# Side-chain replacements in a minibinder against nucleoid-associated protein CMP61_06125

The target was the nucleoid-associated protein CMP61_06125 from a Flavobacteriales bacterium, or possibly one domain of it. Its binding site combined a helix near the N-terminus with a methionine-containing stretch near the C-terminus.

Target sequence: MFGDMMGKLQEAQQKMEEVKDKLDAISVVGEAQGVKVVVNGNKVVTAIDIPQMIIDDRDKEQIEDLLLLALNRGLESADKVAQSEGASAMKGMLPNIPGL

Starting binder, 78 residues: EIEFKNEDGDDVALVRDENGDLHVYIKDENGNTAYEKFDKNIVVFDVFTDEDEPDYFFVLAYDRDKKGPFIKKIKKKN

Structure prediction before any mutation:
Amino acid sequence: MFGDMMGKLQEAQQKMEEVKDKLDAISVVGEAQGVKVVVNGNKVVTAIDIPQMIIDDRDKEQIEDLLLLALNRGLESADKVAQSEGASAMKGMLPNIPGL
Amino acid sequence: EIEFKNEDGDDVALVRDENGDLHVYIKDENGNTAYEKFDKNIVVFDVFTDEDEPDYFFVLAYDRDKKGPFIKKIKKKN
Repeated sequence: MFGDMMGKLQEAQQKMEEVKDKLDAISVVGEAQGVKVVVNGNKVVTAIDIPQMIIDDRDKEQIEDLLLLALNRGLESADKVAQSEGASAMKGMLPNIPGL
Repeated sequence: EIEFKNEDGDDVALVRDENGDLHVYIKDENGNTAYEKFDKNIVVFDVFTDEDEPDYFFVLAYDRDKKGPFIKKIKKKN
């Protein structure tokens, strides 16, 4: 097996690319009073859903406030997923971990 | 939060603090130690040694913000 530093860097890069691909496919939803923001594991926003009833209220400040809440909630959830997937990748590469 | 022994027999502890920062503690069988603190976006995959540079530990890591791997050279302390 390669013991050189170049080989180690390539393995780490490959493993984290696999994590990135996995995170692209995982979505979380941040929600505030029916307003939904879909965020993937790489913190890319992929969808916004504003219920028509909220649009019909014609309250710009309400829409903006609910979007901010939903977005920040979605981003927080995406961070937790990314941390979990990164931790799993780390464990998969570490040698000699008893009970893991 | 994670403790393991690498292929060189070194003891490694990886501890994330309340801010998410990663603390790496290393101790070999000869009593040499090292410590390094990494930002929360850093993932550590391994700690290894090189016969040509016996005074150092090498940390294999990945930076999730810059999206690239790197190796950090840390001087041993006795």

Nothing was measured in the lab: all structures and outcomes were computed. Each mutant was made from, and compared with, the best design up to that point, called the baseline.

Mutant 1. Introducing F48W into the binder kept its predicted affinity about the same. Phe48, on the binder's fifth strand, lay against the target's Met5 and Lys8, and tryptophan met the same residues. The larger ring found no new partner, and the starting design remained the baseline.

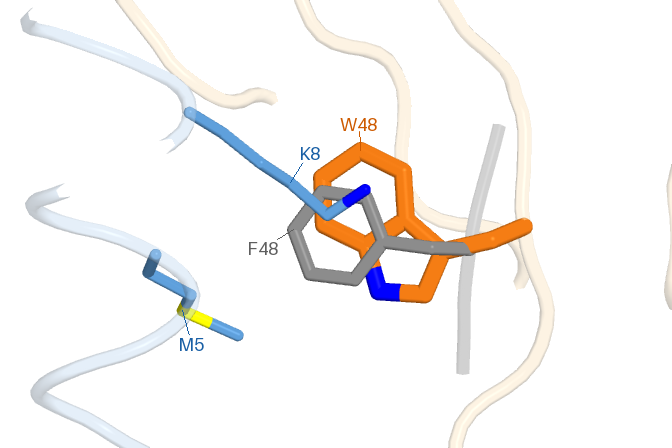
F48W beside target Met5 and Lys8, with the old side chain in gray, the new one in orange and target residues in blue. Only one of the repeated predictions is pictured each time, with dashes for its possible hydrogen bonds; the text counts only contacts that most of the models share.

Mutant 2. Within the binder, the F70Y change did not appreciably alter predicted affinity. Phe70, on the seventh strand, only grazed the target's Leu9, as did tyrosine. A hydroxyl added at so peripheral a position probably had little to act on, and it was not kept.

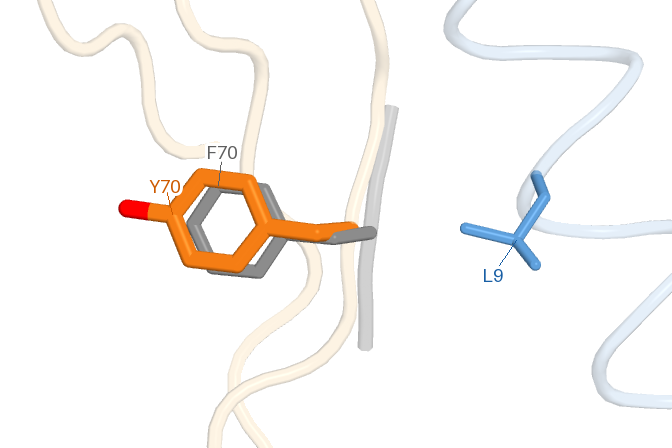
F70Y near target Leu9.

Mutant 3. Following F45V and Y62F together, predicted affinity was roughly maintained. Phe45, on the fifth strand, had covered the target's Ala12, Met16 and Met93, whereas valine met Lys15 and Val19. On the sixth strand, Tyr62 had lain against target Gln13 and Met16, and phenylalanine reached Met16, Val19 and Lys20. The binder shifted, gaining contact with target Gln83 and Met90 while its Leu60 and Pro69 left target Leu9. Gains and losses seemed to cancel, and the baseline stood.

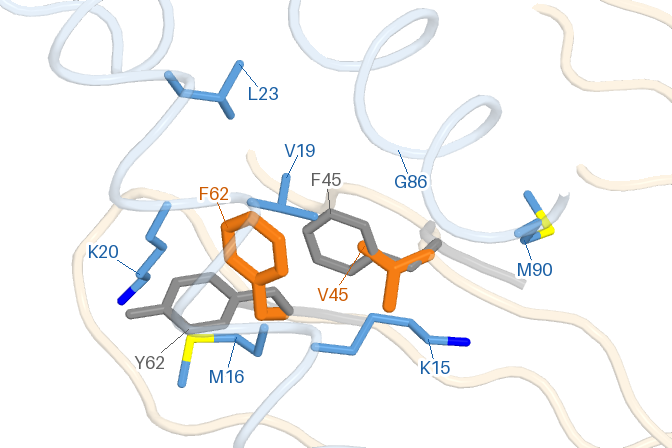
F45V and Y62F, with the old binder laid onto the new pose, near target Lys15, Met16, Val19, Lys20, Leu23, Gly86 and Met90.

Mutant 4. With F48W and R64K combined, binding was predicted to hold. This time Trp48 kept the target's Lys8 but lost Met5. In a binder loop, Lys64 rested on target Met16 as arginine had, plausibly because both have a long aliphatic stem. Neither replacement was carried forward.

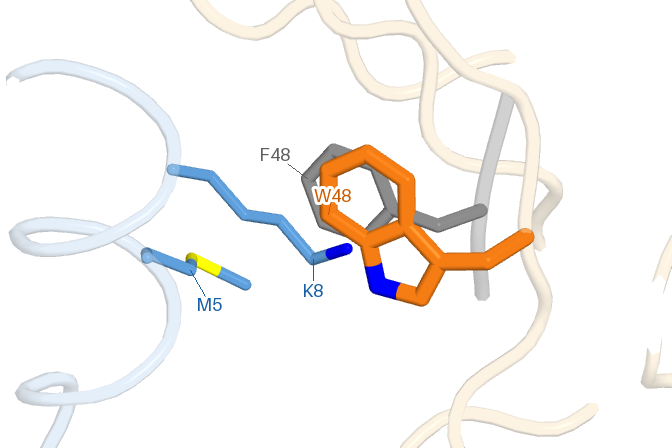
F48W beside target Met5 and Lys8.

Mutant 5. K5E and P69F, applied together, yielded a binder predicted to be looser. Lys5, on the first strand, had formed a backbone hydrogen bond to the target's Asn96, and Pro69, on the seventh, had rested against Leu9 and Gln13. The mutant could not be placed reliably on the target, so the effects of the charge reversal and the bulky ring could not be separated. Both were dropped.

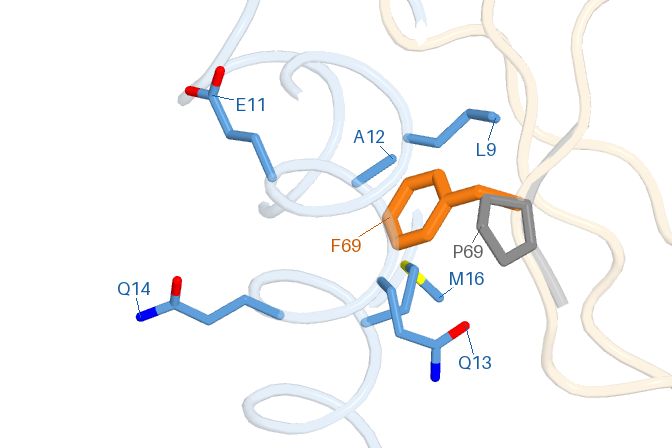
P69F, with the mutant laid onto the earlier pose, near target Leu9, Ala12, Gln13 and Met16.

Mutant 6. Introducing F45W and R64K lowered predicted affinity. The binder's Phe45 had sat among target Ala12, Met16 and Met93, with Arg64 also on Met16, but the mutant's binding arrangement was uncertain. Because R64K had been tolerated in mutant 4, suspicion fell on the tryptophan, which may have been too large for that space. The pair was discarded.

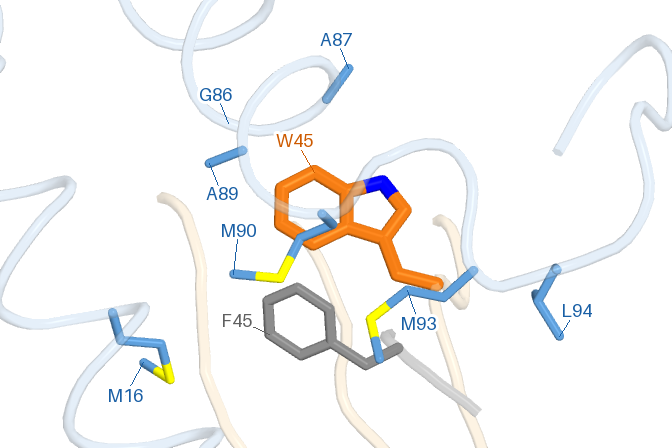
F45W near target Met16, Ala89, Met90 and Met93.

Mutant 7. The V44I and K67R changes decreased predicted affinity. Val44, on the binder's fifth strand, had only brushed the target's Leu94, and Lys67, on the seventh, had only brushed Gln13. No dependable pose emerged, and such marginal contacts did not explain why conservative replacements should hurt. The baseline was unchanged.

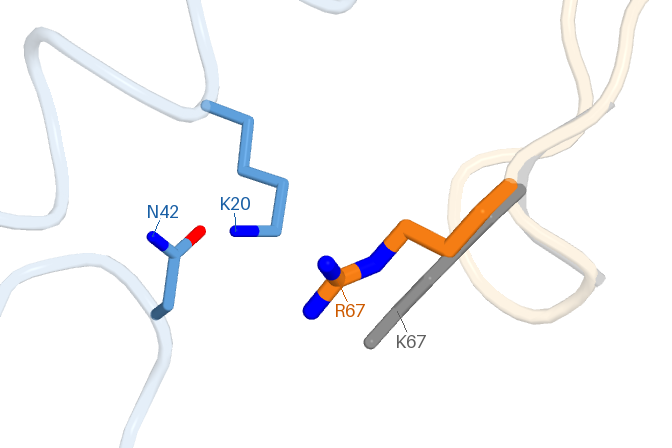
K67R, with the mutant laid onto the earlier pose, near target Lys20 and Asn42.

Mutant 8. Following L60W, predicted affinity fell sharply. Leu60, on the binder's sixth strand, had nestled against Lys8, Leu9 and Ala12 of the target's helix. With tryptophan there, the model found no convincing complex. A small residue such as alanine lets a partner approach closely, so a large, rigid ring may have held the surfaces apart. Leucine stayed.

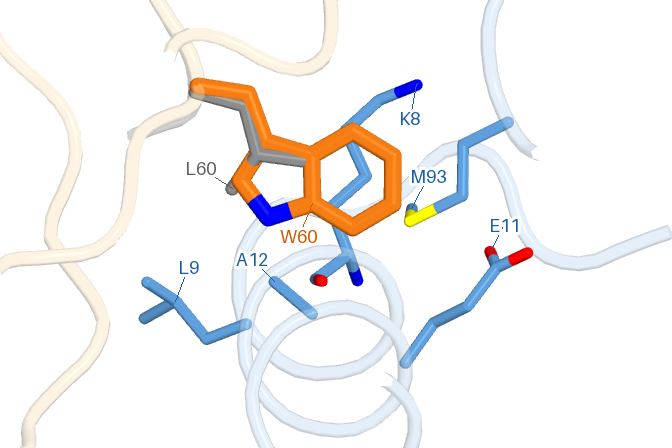
L60W, with the mutant laid onto the earlier pose, near target Lys8, Leu9, Ala12 and Met93.

Mutant 9. With L60Y, binding was predicted to worsen greatly. Leucine's fit against target Lys8, Leu9 and Ala12 again gave way to an unresolved pose, and the replacement was rejected. Together with mutant 8, this suggested a space suited to a compact aliphatic side chain rather than a large aromatic one.

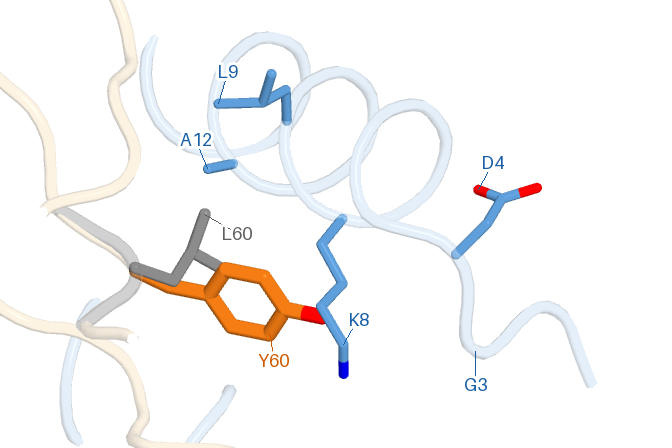
L60Y, with the mutant laid onto the earlier pose, near target Lys8, Leu9 and Ala12.

Mutant 10. V43F yielded a binder predicted to be much tighter. Val43, on the fifth strand, had touched the target's Met90. Phenylalanine instead reached Met16 on one target helix and Ala82 and Gly86 on another. Alanine and glycine leave a helix surface open, and the ring probably filled that hollow while bridging the helices. The pose shifted, bringing the binder's Ile2, Phe4 and Arg16 onto target Ala87, Met90 and Gln83, respectively. This mutant became the baseline.

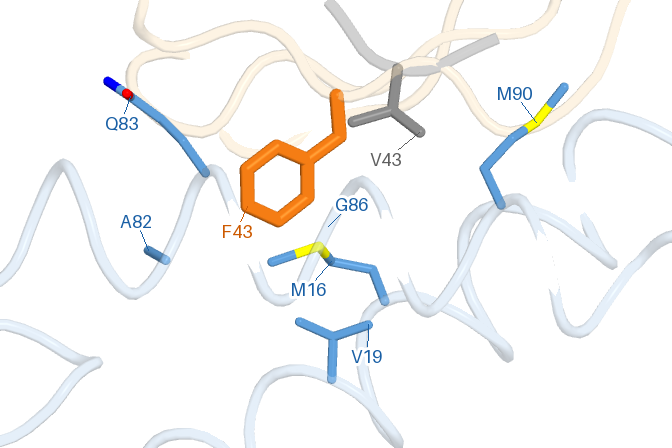
V43F among target Met16, Val19, Ala82, Gln83, Gly86 and Met90.

Mutant 11. Introducing F58Y and P69I lowered predicted affinity by a large margin. Phe58, on the sixth strand, had lain against the target's Met5, but tyrosine made no lasting contact. Ile69 met target Ala12, Gln13 and Met16, where proline had met Leu9 and Gln13. The binder moved, losing nonpolar contacts from its Phe4, Phe43 and Leu60. New salt bridges to target Asp79 and Lys43 apparently could not compensate. Neither replacement could be blamed alone, and neither was kept.

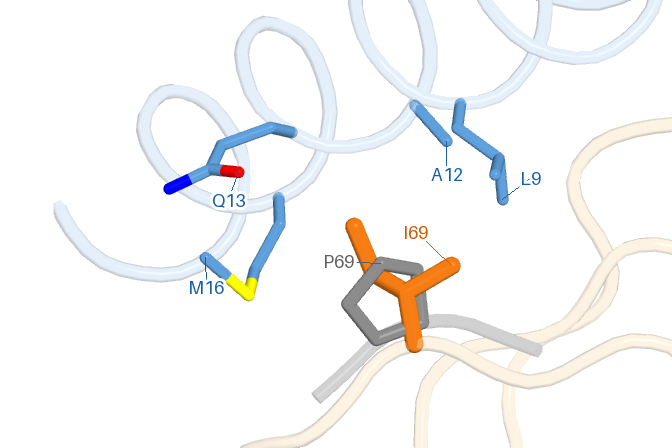
P69I beside target Leu9, Ala12, Gln13 and Met16.

Mutant 12. The E7L change left predicted affinity essentially unaltered. Glu7, in a binder loop, had skimmed the target's Pro95, and leucine found no stable partner. A salt bridge appeared between binder Lys40 and target Asp79 without evident benefit. A hydrophobic side chain helps little unless something buries it, and this one was not adopted.

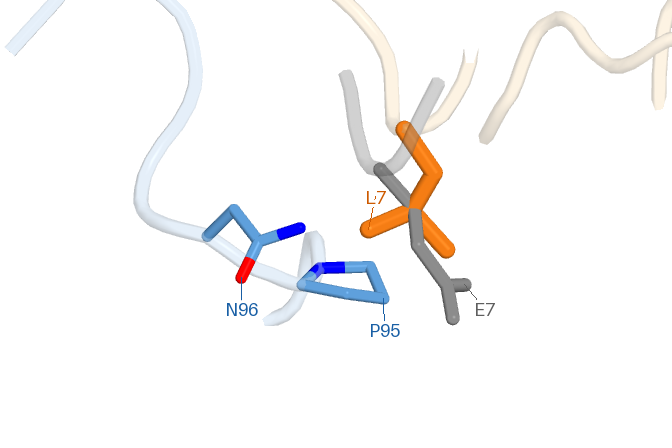
E7L near target Pro95 and Asn96.

Mutant 13. Following F43S, predicted affinity dropped steeply. The small, polar serine made no persistent contact where the binder's phenylalanine had spanned target Met16, Ala82 and Gly86. This supported the inference that filling that hollow mattered, and Phe43 was retained.

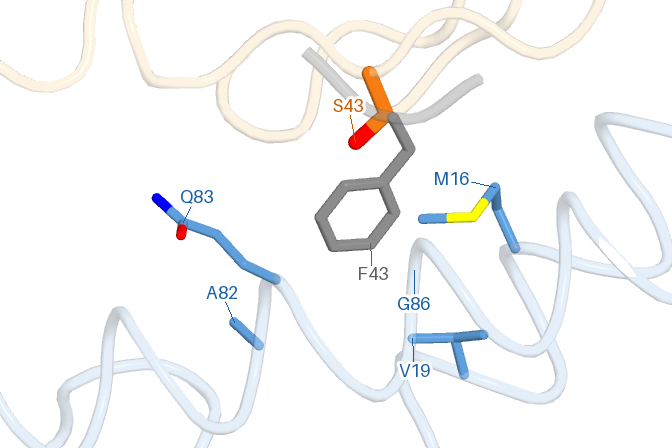
F43S near target Met16, Val19, Ala82, Gln83 and Gly86.

Mutant 14. With F43W and D46S, binding was predicted to worsen. Trp43 kept the target's Met16, Ala82 and Gly86 and added Val19. Further along the fifth strand, Ser46 lost the salt bridge that aspartate had made with target Lys8. The binder's Ile2 also came away from target Ala87 and Lys91, and its Phe4 from Met90. An oversized ring, the missing charge or both could have been responsible, and the baseline stood.

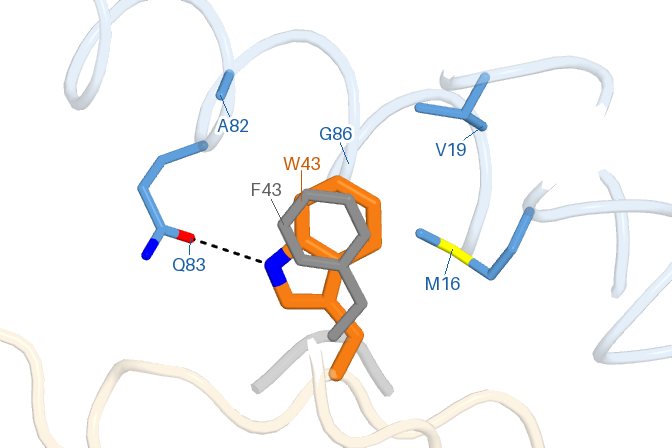
F43W among target Met16, Val19, Ala82, Gln83 and Gly86.

Mutant 15. D21Y and P69F yielded a binder predicted to be looser. Position 21, on the third strand, stayed clear of the target either way. Phe69 added target Ala12 and Met16 to proline's partners, Leu9 and Gln13, but the binder's Phe58, Leu60 and Arg64 lost Met5, Ala12 and Met16, respectively. Binder Glu7 paired with target Lys8 yet approached the like-charged Asp4, while Arg64 paired with target Asp79. The ring may have displaced its neighbors, although the double change left that unproven. Both replacements were dropped.

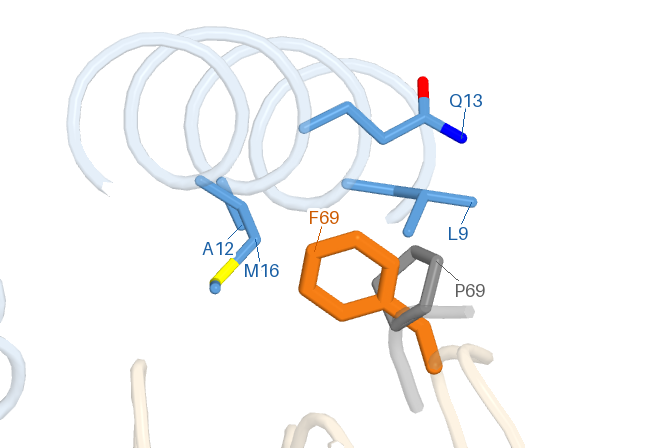
P69F beside target Leu9, Ala12, Gln13 and Met16.

Mutant 16. Introducing G20L and F45V lowered predicted affinity. On the third strand, Leu20 settled against the target's Gln83, which glycine had scarcely reached. Val45 kept target Ala12 and Met93 and gained Met90, but gave up Lys15, Met16 and Ala89. The binder's Arg64 traded target Met16 for a hydrogen bond to Asn42, and its Asp46 lost Lys8. Thinner packing was a plausible cause, but F45V had been tolerated in a different setting in mutant 3 and was never tested alone. Neither change was kept.

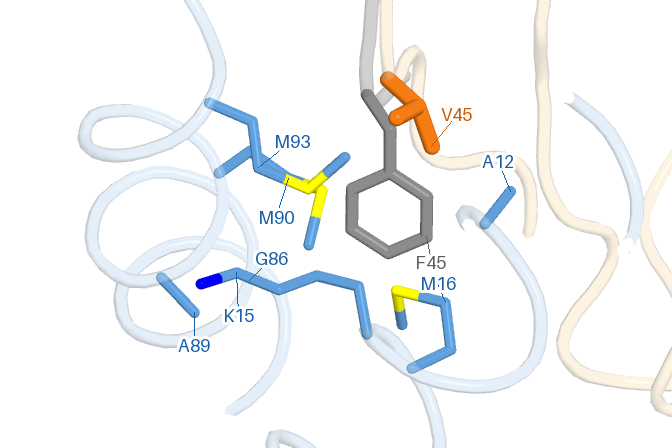
F45V among target Ala12, Lys15, Met16, Ala89, Met90 and Met93.

Mutant 17. The E7R change made no real difference to predicted affinity. Arginine, like glutamate, only skirted the target's Pro95. Acidic, basic and hydrophobic side chains had now fared alike in this binder loop, suggesting that it contributed little in this baseline. Glu7 remained.

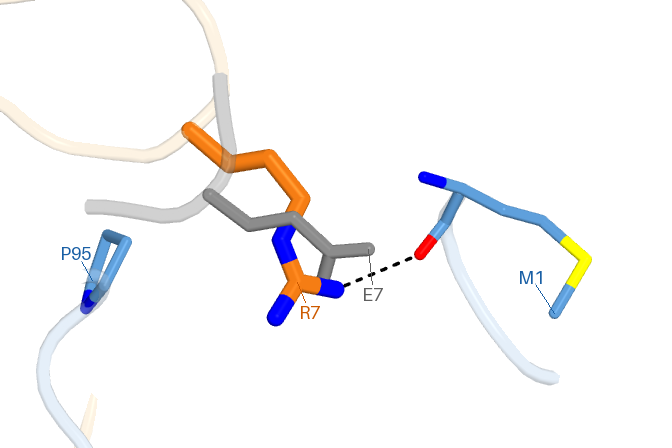
E7R near target Met1 and Pro95.

Mutant 18. Following I2Y, predicted affinity was about maintained. Ile2, on the binder's first strand, had contacted the target's Ala87 and Lys91, while tyrosine kept only Lys91. The contact with Ala87 therefore seemed dispensable, and the baseline did not change.

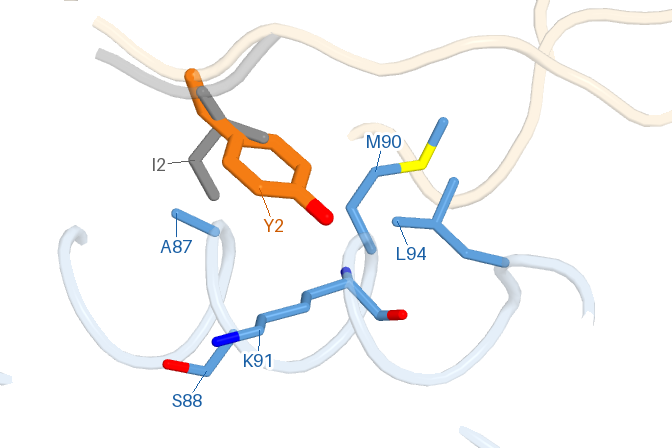
I2Y near target Ala87, Met90, Lys91 and Leu94.

Mutant 19. With I2K and F4Y, binding was predicted to improve greatly. Lys2 gave up isoleucine's packing and only grazed the target's Ala87 and Asn96. Also on the first strand, Phe4 had lain against target Met90 and Leu94. Tyr4 contacted Met90, Gly92 and Met93, and formed a hydrogen bond to the backbone of Ala87. The binder's Glu3 and Lys5 made backbone-to-backbone hydrogen bonds with target Leu94 and Gly92, and its Glu7 settled against Lys91, although Pro69 lost target Gln13. The tyrosine may have helped fix the target's loop alongside the strand, but its share could not be separated from the lysine's. Both replacements were carried forward.

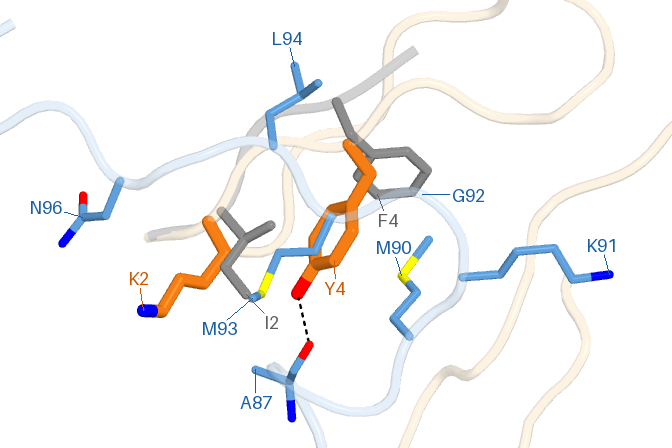
F4Y and I2K beside target Ala87, Met90, Lys91, Gly92, Met93, Leu94 and Asn96.

Mutant 19 was the best design overall. It carried I2K, F4Y and V43F, had a confidently modelled interface, and was predicted to bind far better than the starting design.

Final binder: EKEYKNEDGDDVALVRDENGDLHVYIKDENGNTAYEKFDKNIFVFDVFTDEDEPDYFFVLAYDRDKKGPFIKKIKKKN

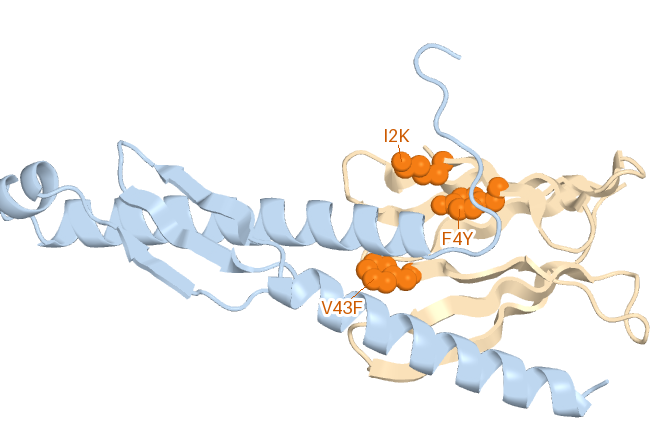
The whole final complex, with the target in pale blue, the binder in pale orange and the side chains that differ from the start as orange spheres.

The predictions favored a binder that gripped both target helices and the loop following the C-terminal one. The clearest preferences were phenylalanine at binder position 43, spanning target Met16, Ala82, Gln83 and Gly86, and a compact leucine at position 60, against Lys8, Leu9 and Ala12. Around these, the binder's Phe45 covered target Ala12, Lys15, Met16 and Ala89, its Tyr62 and Arg64 lay on Met16, and its Phe48, Phe58, Pro69 and Ile71 shared the nonpolar patch at Met5 and Leu9.

At the target's loop, the predictions favored Tyr4 together with Lys2, and backbone hydrogen bonds from binder positions 3, 5 and 45 to target Leu94, Gly92 and Lys91. Nonpolar binder side chains surrounded target Met90, while the acidic Glu7 and Asp46 paired with target Lys91, and Asp46 also with Lys8.

The predictions argued against large aromatics at binder position 60 and a small polar residue at 43. Less certainly, since these came only in pairs of replacements, they disfavored tryptophan at 43 or 45 and bulkier residues in place of Pro69. Salt bridges gained at the expense of established nonpolar packing brought no predicted benefit.